User: The target is a bacterial nucleotidyltransferase domain-containing protein: MTQKLQLEKVNTIIAEVIRWASYCNNISAIALVGSWARGTARTDSDIDLMFLTPDPSYFKSDRAWIDEIDWKSFGCDVVAWEDKDYGLVWSCHIYLTDETEIEFSFGHFSWASVNPIDAGTLSVVSNGCRILYDPEGLLSQLLKYI

The starting design is a 71-residue minibinder: HLTARQRRLLRELRAAQRAFERHHRRAIRDQAELERQGASPEEIRAFQREVIKRWKELKREIMRLRRLLAQ

Folding the sequences together gives this model.
Amino acid sequence: MTQKLQLEKVNTIIAEVIRWASYCNNISAIALVGSWARGTARTDSDIDLMFLTPDPSYFKSDRAWIDEIDWKSFGCDVVAWEDKDYGLVWSCHIYLTDETEIEFSFGHFSWASVNPIDAGTLSVVSNGCRILYDPEGLLSQLLKYI
Amino acid sequence: HLTARQRRLLRELRAAQRAFERHHRRAIRDQAELERQGASPEEIRAFQREVIKRWKELKREIMRLRRLLAQ
């Protein structure tokens, strides 16, 4: 798969995730992070998304939200998922039928706090962060401080 | 115009891709059956770990064959 085709696919996936998120009452902000955000991604690099929410446990306690995403709209289906709780952030790593890996990370919107800035947050944002959805300015305020 | 080596590698690549697709269909169906049977969250997680292990093995083989074809 060429880099151009993979970038188009990544953008298509991001667009569907944003569409899905627009129907969620409890998503405060979304950022693309990791290698795709910093411009160092390879064609097989996973897609890393960071979500800010008042209620991360909503996503952690019930995986029904995975089925709300229209994977078939870009020719995929979910093969498997696994999750890990890092404390401040809970992540769900999804494996798709087209060899794509995508990681959904959820944190309380205090993850973006600037008094003080969490060291993990600083590390993530410093290594690449592109704001995708930020109506309350949570991520914008964080990036301005950094 | 393909060489004999290229034809062999393409056959291997197609076989690996078919194995990858079969794995996906089986994994999706087997999880649905576990859920219908009332499998615990722990049982679902264990199943998912084995599915992911095989997913990674098959993807690695596909990528290896793609690299060989690109030489």
């Amino acid at each position: 798969m060429t880099q151009k085709l993979q970038l188009e696919k990544v953008n298509t996936i991001i667009a569907e995730v944003i569409r899905w998120a627009s129907y969620c009452n409890n998503i405060s902000a979304i950022a693309l992070v990791g290698s795709w955000a910093r411009g160092t991604a390879r064609t097989d690099s996973d897609i890393d998304l960071m979500f800010l929410t008042p209620d991360p446990s909503y996503f952690k306690s019930d995986r029904a939200w995975i089925d709300e995403i229209d994977w078939k709209s870009f020719g995929c289906d979910v093969v498997a998922w696994e999750d890990k709780d890092y404390g401040l952030v809970w992540s769900c790593h999804i494996y798709l039928t087209d060899e794509t890996e995508i990681e959904f990370s959820f944190g309380h919107f205090s993850w973006a706090s600037v008094n003080p800035i969490d060291a993990g947050t600083l590390s993530v944002v410093s290594n690449g962060c592109r704001i995708l959805y930020d109506p309350e300015g949570l991520l914008s305020q964080l990036l301005k401080y950094i | 115009h393909l060489t004999a080596r290229q034809r062999r590698l393409l056959r291997e690549l197609r076989a690996a891709q078919r194995a990858f697709e079969r794995h996906h269909r089986r994994a999706i169906r087997d999880q649905a059956e576990l859920e219908r049977q009332g499998a615990s969250p722990e049982e679902i997680r264990a199943f998912q770990r084995e599915v992911i292990k095989r997913w990674k093995e098959l993807k690695r083989e596909i990528m290896r064959l793609r690299r060989l074809l690109a030489q």

Where do they meet?

Expert: The binder lays two helices across target strands carrying Val79 to Glu82, Tyr95, Leu96 and Glu99 to Glu101, and reaches the loop residues Asp44, Asp77, Val78 and Thr97. The site mixes hydrophobic and acidic side chains. All structures and binding outcomes here are computed, not measured. Each design is compared with the incumbent, the best one so far.

User: Is the Pro41→Lys design expected to keep, gain or lose binding?

Expert: It is likely to gain binding, and becomes the incumbent. Pro41, early in the binder's second helix, has no steady target contact, and lysine only grazes the target's Ser61. That explains little, though added positive charge may suit this acidic site.

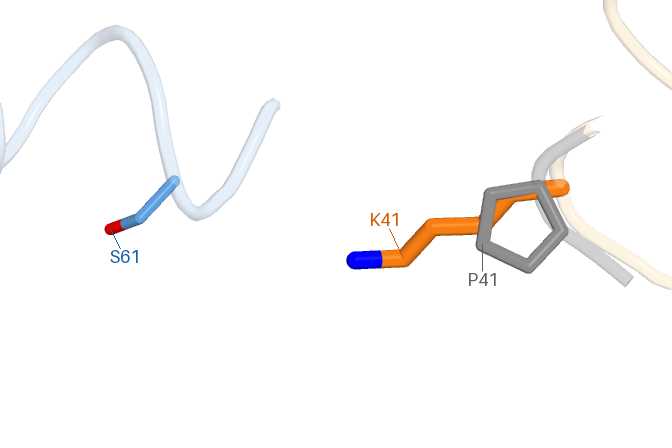
Pro41→Lys beside the target's Ser61, with the old side chain gray, the new one orange and target residues blue. Each close-up shows one of several predicted models, with close polar atoms joined by dashes; the text follows the consensus of the predictions, so the two can differ.

User: Say we put Lys53→Val/Arg60→Ala into the binder. Gain, loss or no real change?

Expert: A predicted gain, so both swaps carry forward. Neither second-helix position holds a steady target contact before or after, and the binder's Lys59 actually loses its salt bridge to the target's Glu101. The contacts do not explain the gain, and neither swap can be credited alone.

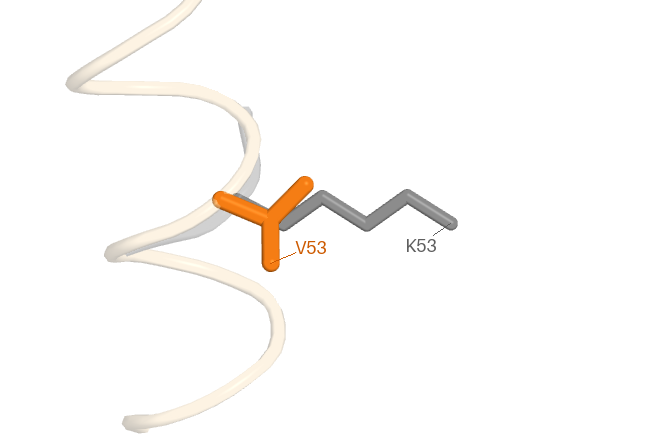
Lys53→Val, with no target residue close enough to draw.

User: Does Gln48→Glu lose or gain affinity relative to the incumbent?

Expert: It loses a great deal of predicted affinity. Gln48, in the second helix, rests against the target's Ala80 and Trp81. Glutamate only brushes Trp81, and the binder's Val51 comes off Ala80, although Lys59 regains its salt bridge. The shape hardly changes, so the likely problem is negative charge near the target's Glu82 and Asp83.

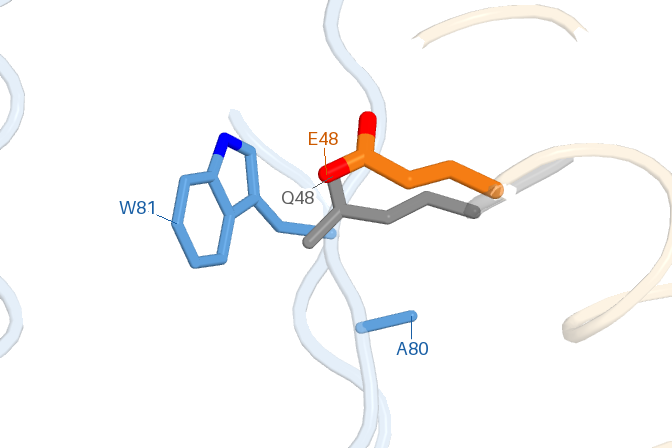
Gln48→Glu with the target's Ala80 and Trp81.

User: Can Arg45→Glu be regarded as beneficial for engaging the target?

Expert: No, it is predicted to be detrimental. Arg45, a turn earlier in that helix, forms a salt bridge with the target's Asp83 while lying near the like-charged target Arg63. Glutamate keeps no steady contact with either. Losing the bridge probably outweighs any relief from repulsion.

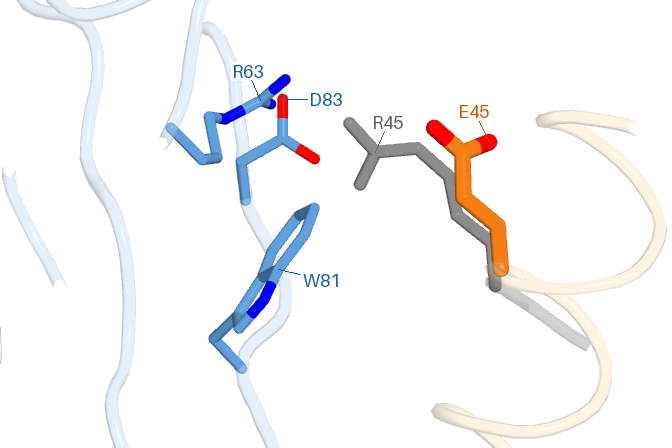
Arg45→Glu with the target's Arg63, Trp81 and Asp83.

User: Does Ile62→Tyr/Arg67→Met leave affinity intact?

Expert: No, predicted affinity drops sharply, and the binder has no reliable placement. In the incumbent, late in the second helix, Ile62 lies against the target's Glu99 and Arg67 grazes its Asp44. Tyrosine may be too bulky, or the positive charge may be missed, but the paired swaps cannot be separated.

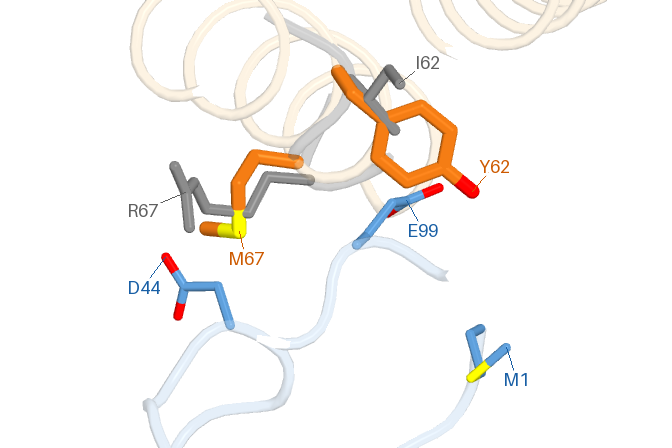
Ile62→Tyr/Arg67→Met laid onto the earlier design's pose, with the target's Met1, Asp44 and Glu99.

User: Would you expect Met63→Leu to loosen the binder's hold?

Expert: No, the modelled hold is about the same, and methionine stays. Both side chains reach from the second helix to lean on the target's Asp44, which suggests that either medium-sized hydrophobic residue can cover this spot.

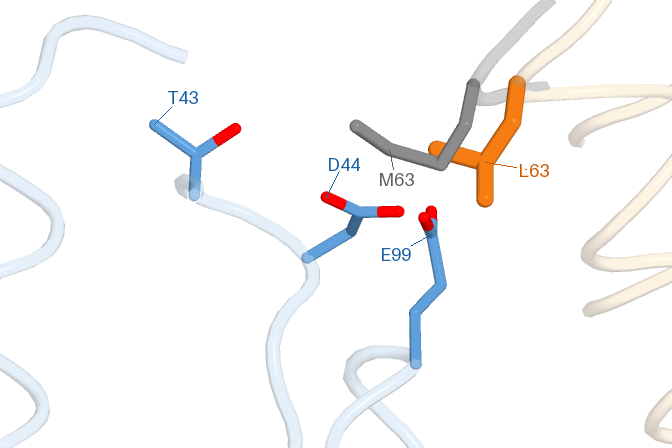
Met63→Leu with the target's Thr43, Asp44 and Glu99.

User: Should the Trp55→Phe design keep, gain or lose binding?

Expert: It is likely to lose binding. Trp55, midway along the second helix, sits on the target's Val79, Tyr95, Glu99 and Thr100 and hydrogen-bonds to the backbone of Leu96. Phenylalanine keeps much of that packing, trading Thr100 for Glu101, but has no ring NH to donate. The missing hydrogen bond and smaller ring plausibly account for the loss.

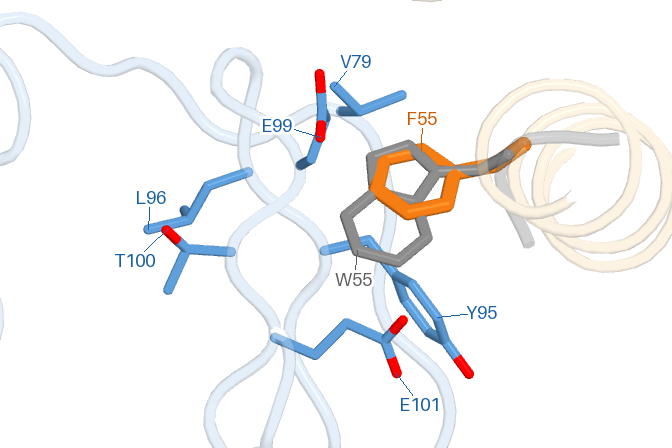
Trp55→Phe with the target's Val79, Tyr95, Leu96, Glu99, Thr100 and Glu101.

User: Suppose the binder carries Arg66→Ser. Gain, loss or no real change?

Expert: A large predicted loss, with no dependable pose. Arg66, near the end of the second helix, forms a salt bridge with the target's Glu99. Serine is short and uncharged, so it presumably cannot anchor that end of the binder.

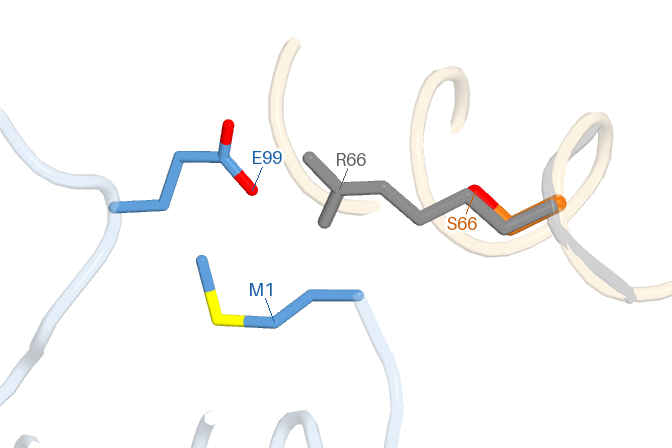
Arg66→Ser laid onto the earlier design's pose, with the target's Met1 and Glu99.

User: Does His24→Gln/Ile52→Val raise or lower affinity?

Expert: It lowers predicted affinity greatly, leaving the binder's position uncertain. In the incumbent, His24 of the first helix contacts the target's Val79 and Thr97, while Ile52 of the second nestles among its Ala80, Trp81, Glu82 and Tyr95. Valine may underfill that space, but this design cannot show which swap is responsible.

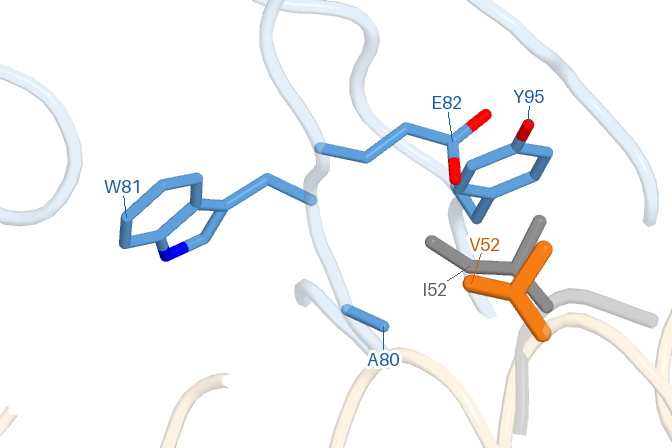
Ile52→Val with the target's Ala80, Trp81, Glu82 and Tyr95.

User: Would Ala27→Gly benefit engagement of the target?

Expert: No, it is computed to be detrimental. Ala27, in the first helix, lightly touches the target's Val79, and glycine loses that touch. Glycine also tends to destabilize helices, which may matter as much as the missing methyl group.

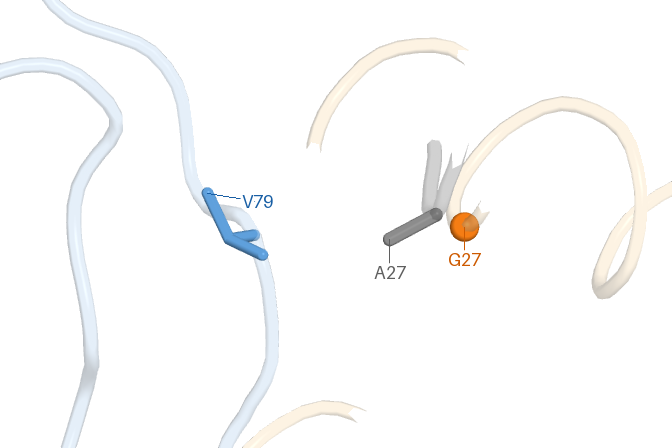
Ala27→Gly with the target's Val79.

User: Is affinity preserved with Ile52→Ser?

Expert: No, predicted affinity falls steeply, and no pose can be trusted. Small, polar serine probably cannot replace isoleucine's hydrophobic bulk against the target's Ala80, Trp81, Glu82 and Tyr95. This single swap shows that the position is sensitive, and makes valine a suspect in the earlier pair.

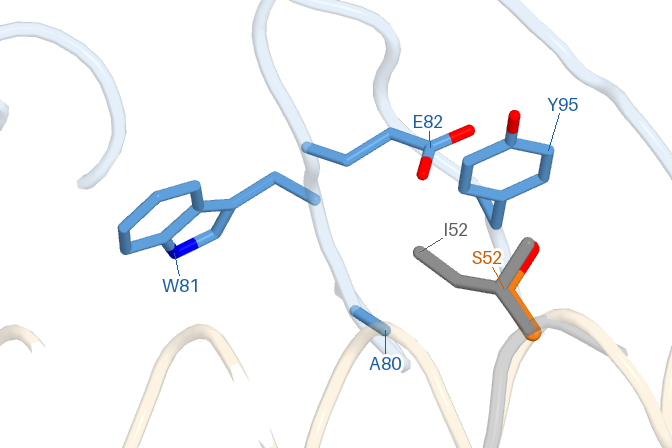
Ile52→Ser laid onto the earlier design's pose, with the target's Ala80, Trp81, Glu82 and Tyr95.

User: Would Phe20→Lys loosen the hold?

Expert: Yes, the modelled hold loosens. Phe20, in the first helix, lies against the target's Glu99. Lysine keeps that contact, adding a salt bridge to it and a hydrogen bond to the target's Thr97 backbone. However, the binder's Trp55 loses its hold on the target's Leu96 and Thr100, and Ile62 leaves Glu99. The phenyl ring may support its neighbors in a way the new polar bonds cannot replace.

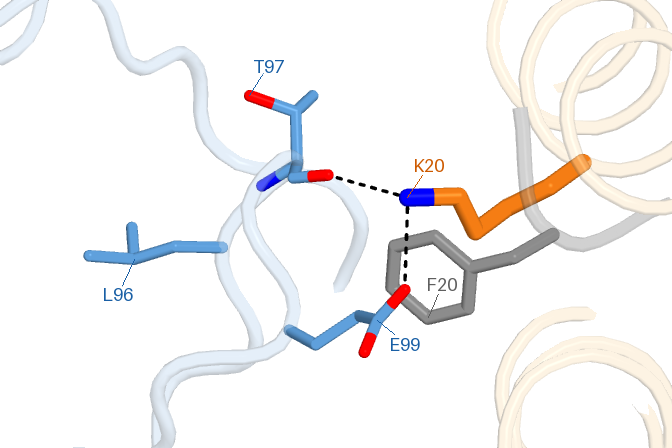
Phe20→Lys with the target's Leu96, Thr97 and Glu99.

User: Is Arg45→Met likely to keep, gain or lose binding?

Expert: It is likely to lose much of its binding. Methionine merely skims the target's Asp83, with no salt bridge, and the binder's Gln48 trades packing on the target's Trp81 for a backbone hydrogen bond. Both replacements of Arg45 give up the bridge, a plausible shared cause, but the contacts do not clearly explain why methionine fares worse than glutamate.

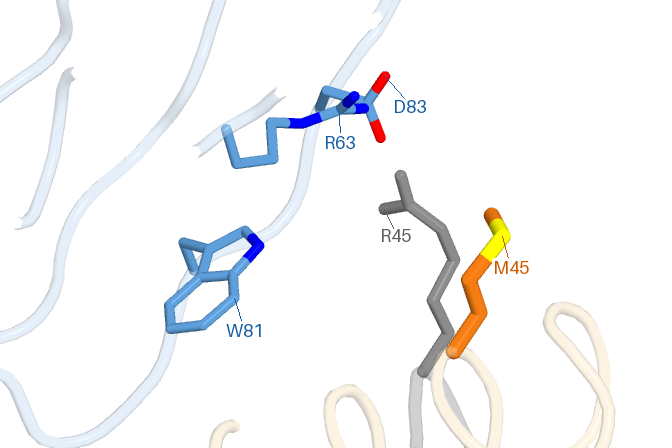
Arg45→Met with the target's Arg63, Trp81 and Asp83.

User: Say we introduce Phe20→Ala/Gln31→Phe. Gain, loss or no real change?

Expert: A predicted loss. In the first helix, Ala20 no longer reaches the target's Glu99, and Phe31 lacks even glutamine's faint contact with its Val79. The binder's Ile52 leaves the target's Trp81, and Trp55 again loses Leu96 and Thr100. That echo of Phe20→Lys hints at a supporting role for Phe20, though either swap could contribute.

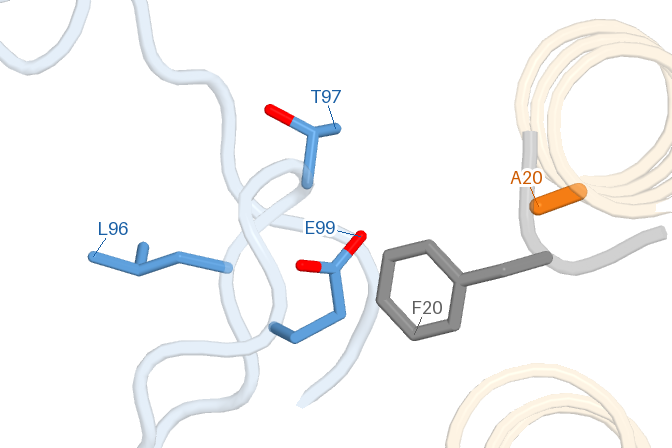
Phe20→Ala with the target's Leu96, Thr97 and Glu99.

User: Does Val51→Tyr lose or gain affinity against the incumbent?

Expert: It loses predicted affinity by a wide margin, and the binder finds no convincing placement. Val51, in the second helix, sits directly on the target's Ala80. A large aromatic ring probably has no room where the helix runs so close to the strand.

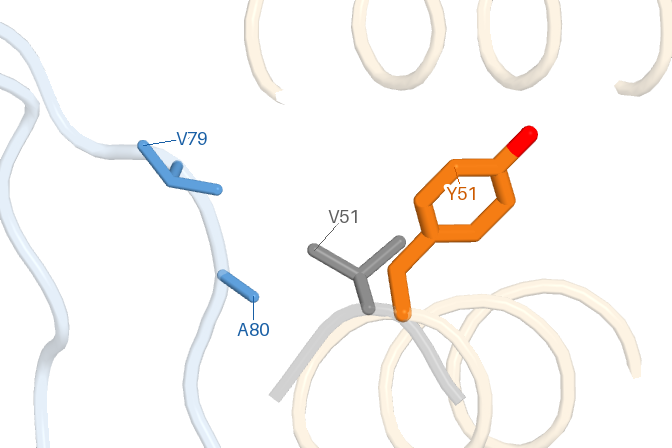
Val51→Tyr with the target's Val79 and Ala80.

User: Can His24→Ala be counted as beneficial?

Expert: Yes, it is predicted to be beneficial, and this design becomes the incumbent. Histidine presses on the target's Val79 and Thr97, whereas alanine only just reaches them, so added contact is not the explanation. Alanine may steady the first helix or spare a polar ring an awkward fit.

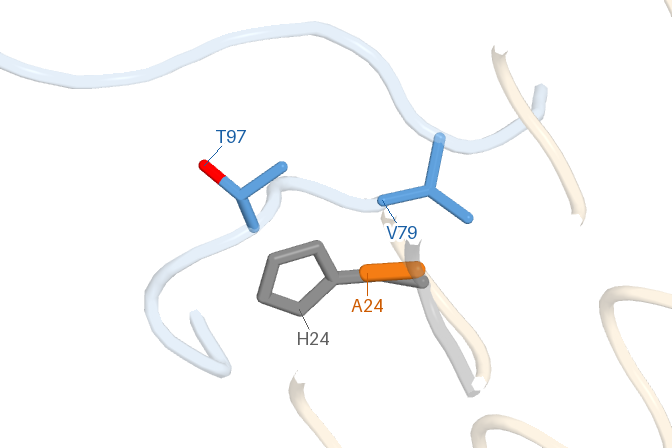
His24→Ala with the target's Val79 and Thr97.

User: Does Gln48→Met leave affinity intact?

Expert: Yes, predicted affinity is essentially intact, and glutamine stays. Methionine covers the target's Ala80 and Trp81 as glutamine does. Set beside the glutamate result, this suggests that the position needs an uncharged side chain of about this length more than it needs an amide.

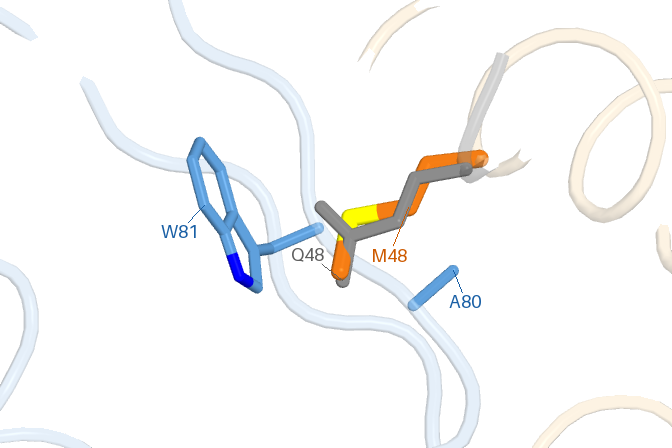
Gln48→Met with the target's Ala80 and Trp81.

User: Would you expect Arg66→Glu to loosen the hold?

Expert: Yes, the modelled hold loosens greatly. The salt bridge to the target's Glu99 disappears, and glutamate makes no steady contact. Like charges may repel, but neutral serine also fares very badly, so the missing arginine is the likelier common cause.

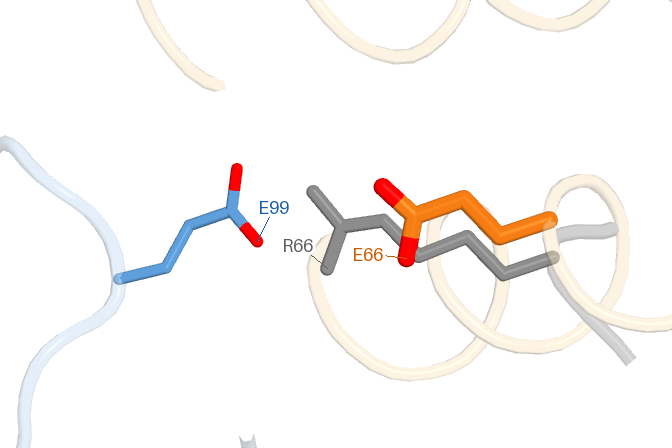
Arg66→Glu with the target's Glu99.

User: Which design is best overall?

Expert: The one carrying His24→Ala/Pro41→Lys/Lys53→Val/Arg60→Ala: HLTARQRRLLRELRAAQRAFERHARRAIRDQAELERQGASKEEIRAFQREVIVRWKELKAEIMRLRRLLAQ

It is predicted to bind far better than the start, with a confidently modelled interface. None of its swaps adds a substantial contact at the changed position.

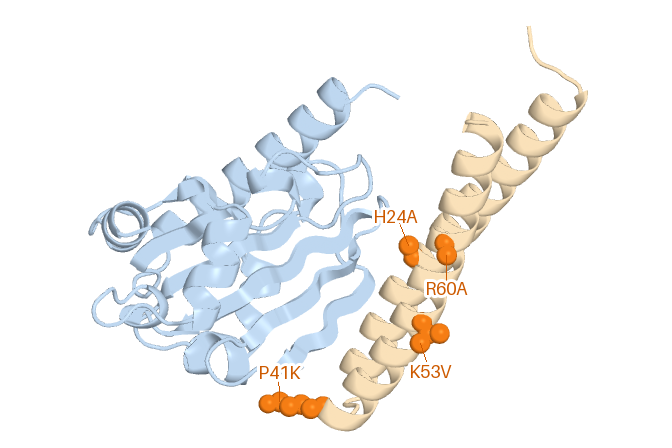
The whole final complex, with the target pale blue, the binder pale orange and side chains that differ from the start as orange spheres.

User: What does this target want from a binder?

Expert: The predictions favor an interface carried mainly by the second helix. Binder position 52 needs isoleucine's hydrophobic bulk against the target's Ala80 to Glu82 and Tyr95. Position 55 prefers tryptophan, which both packs and hydrogen-bonds to the target's Leu96 backbone. Position 51 suits a compact residue such as valine, 48 takes glutamine or methionine, and 63 takes methionine or leucine.

Arginine is favored at binder position 66, paired with the target's Glu99, and at 45, although that bridge to the target's Asp83 is not a steady contact in the final design. In the first helix, the predictions favor phenylalanine at 20 and alanine at 24 and 27. The binder's Ile28, Lys56, Lys59 and Ile62 also touch the target, but are never swapped alone.

The predictions disfavor glutamate at binder positions 45, 48 and 66, a bulky ring at 51, a small polar residue at 52, glycine at 27, and trading Phe20 for a salt bridge.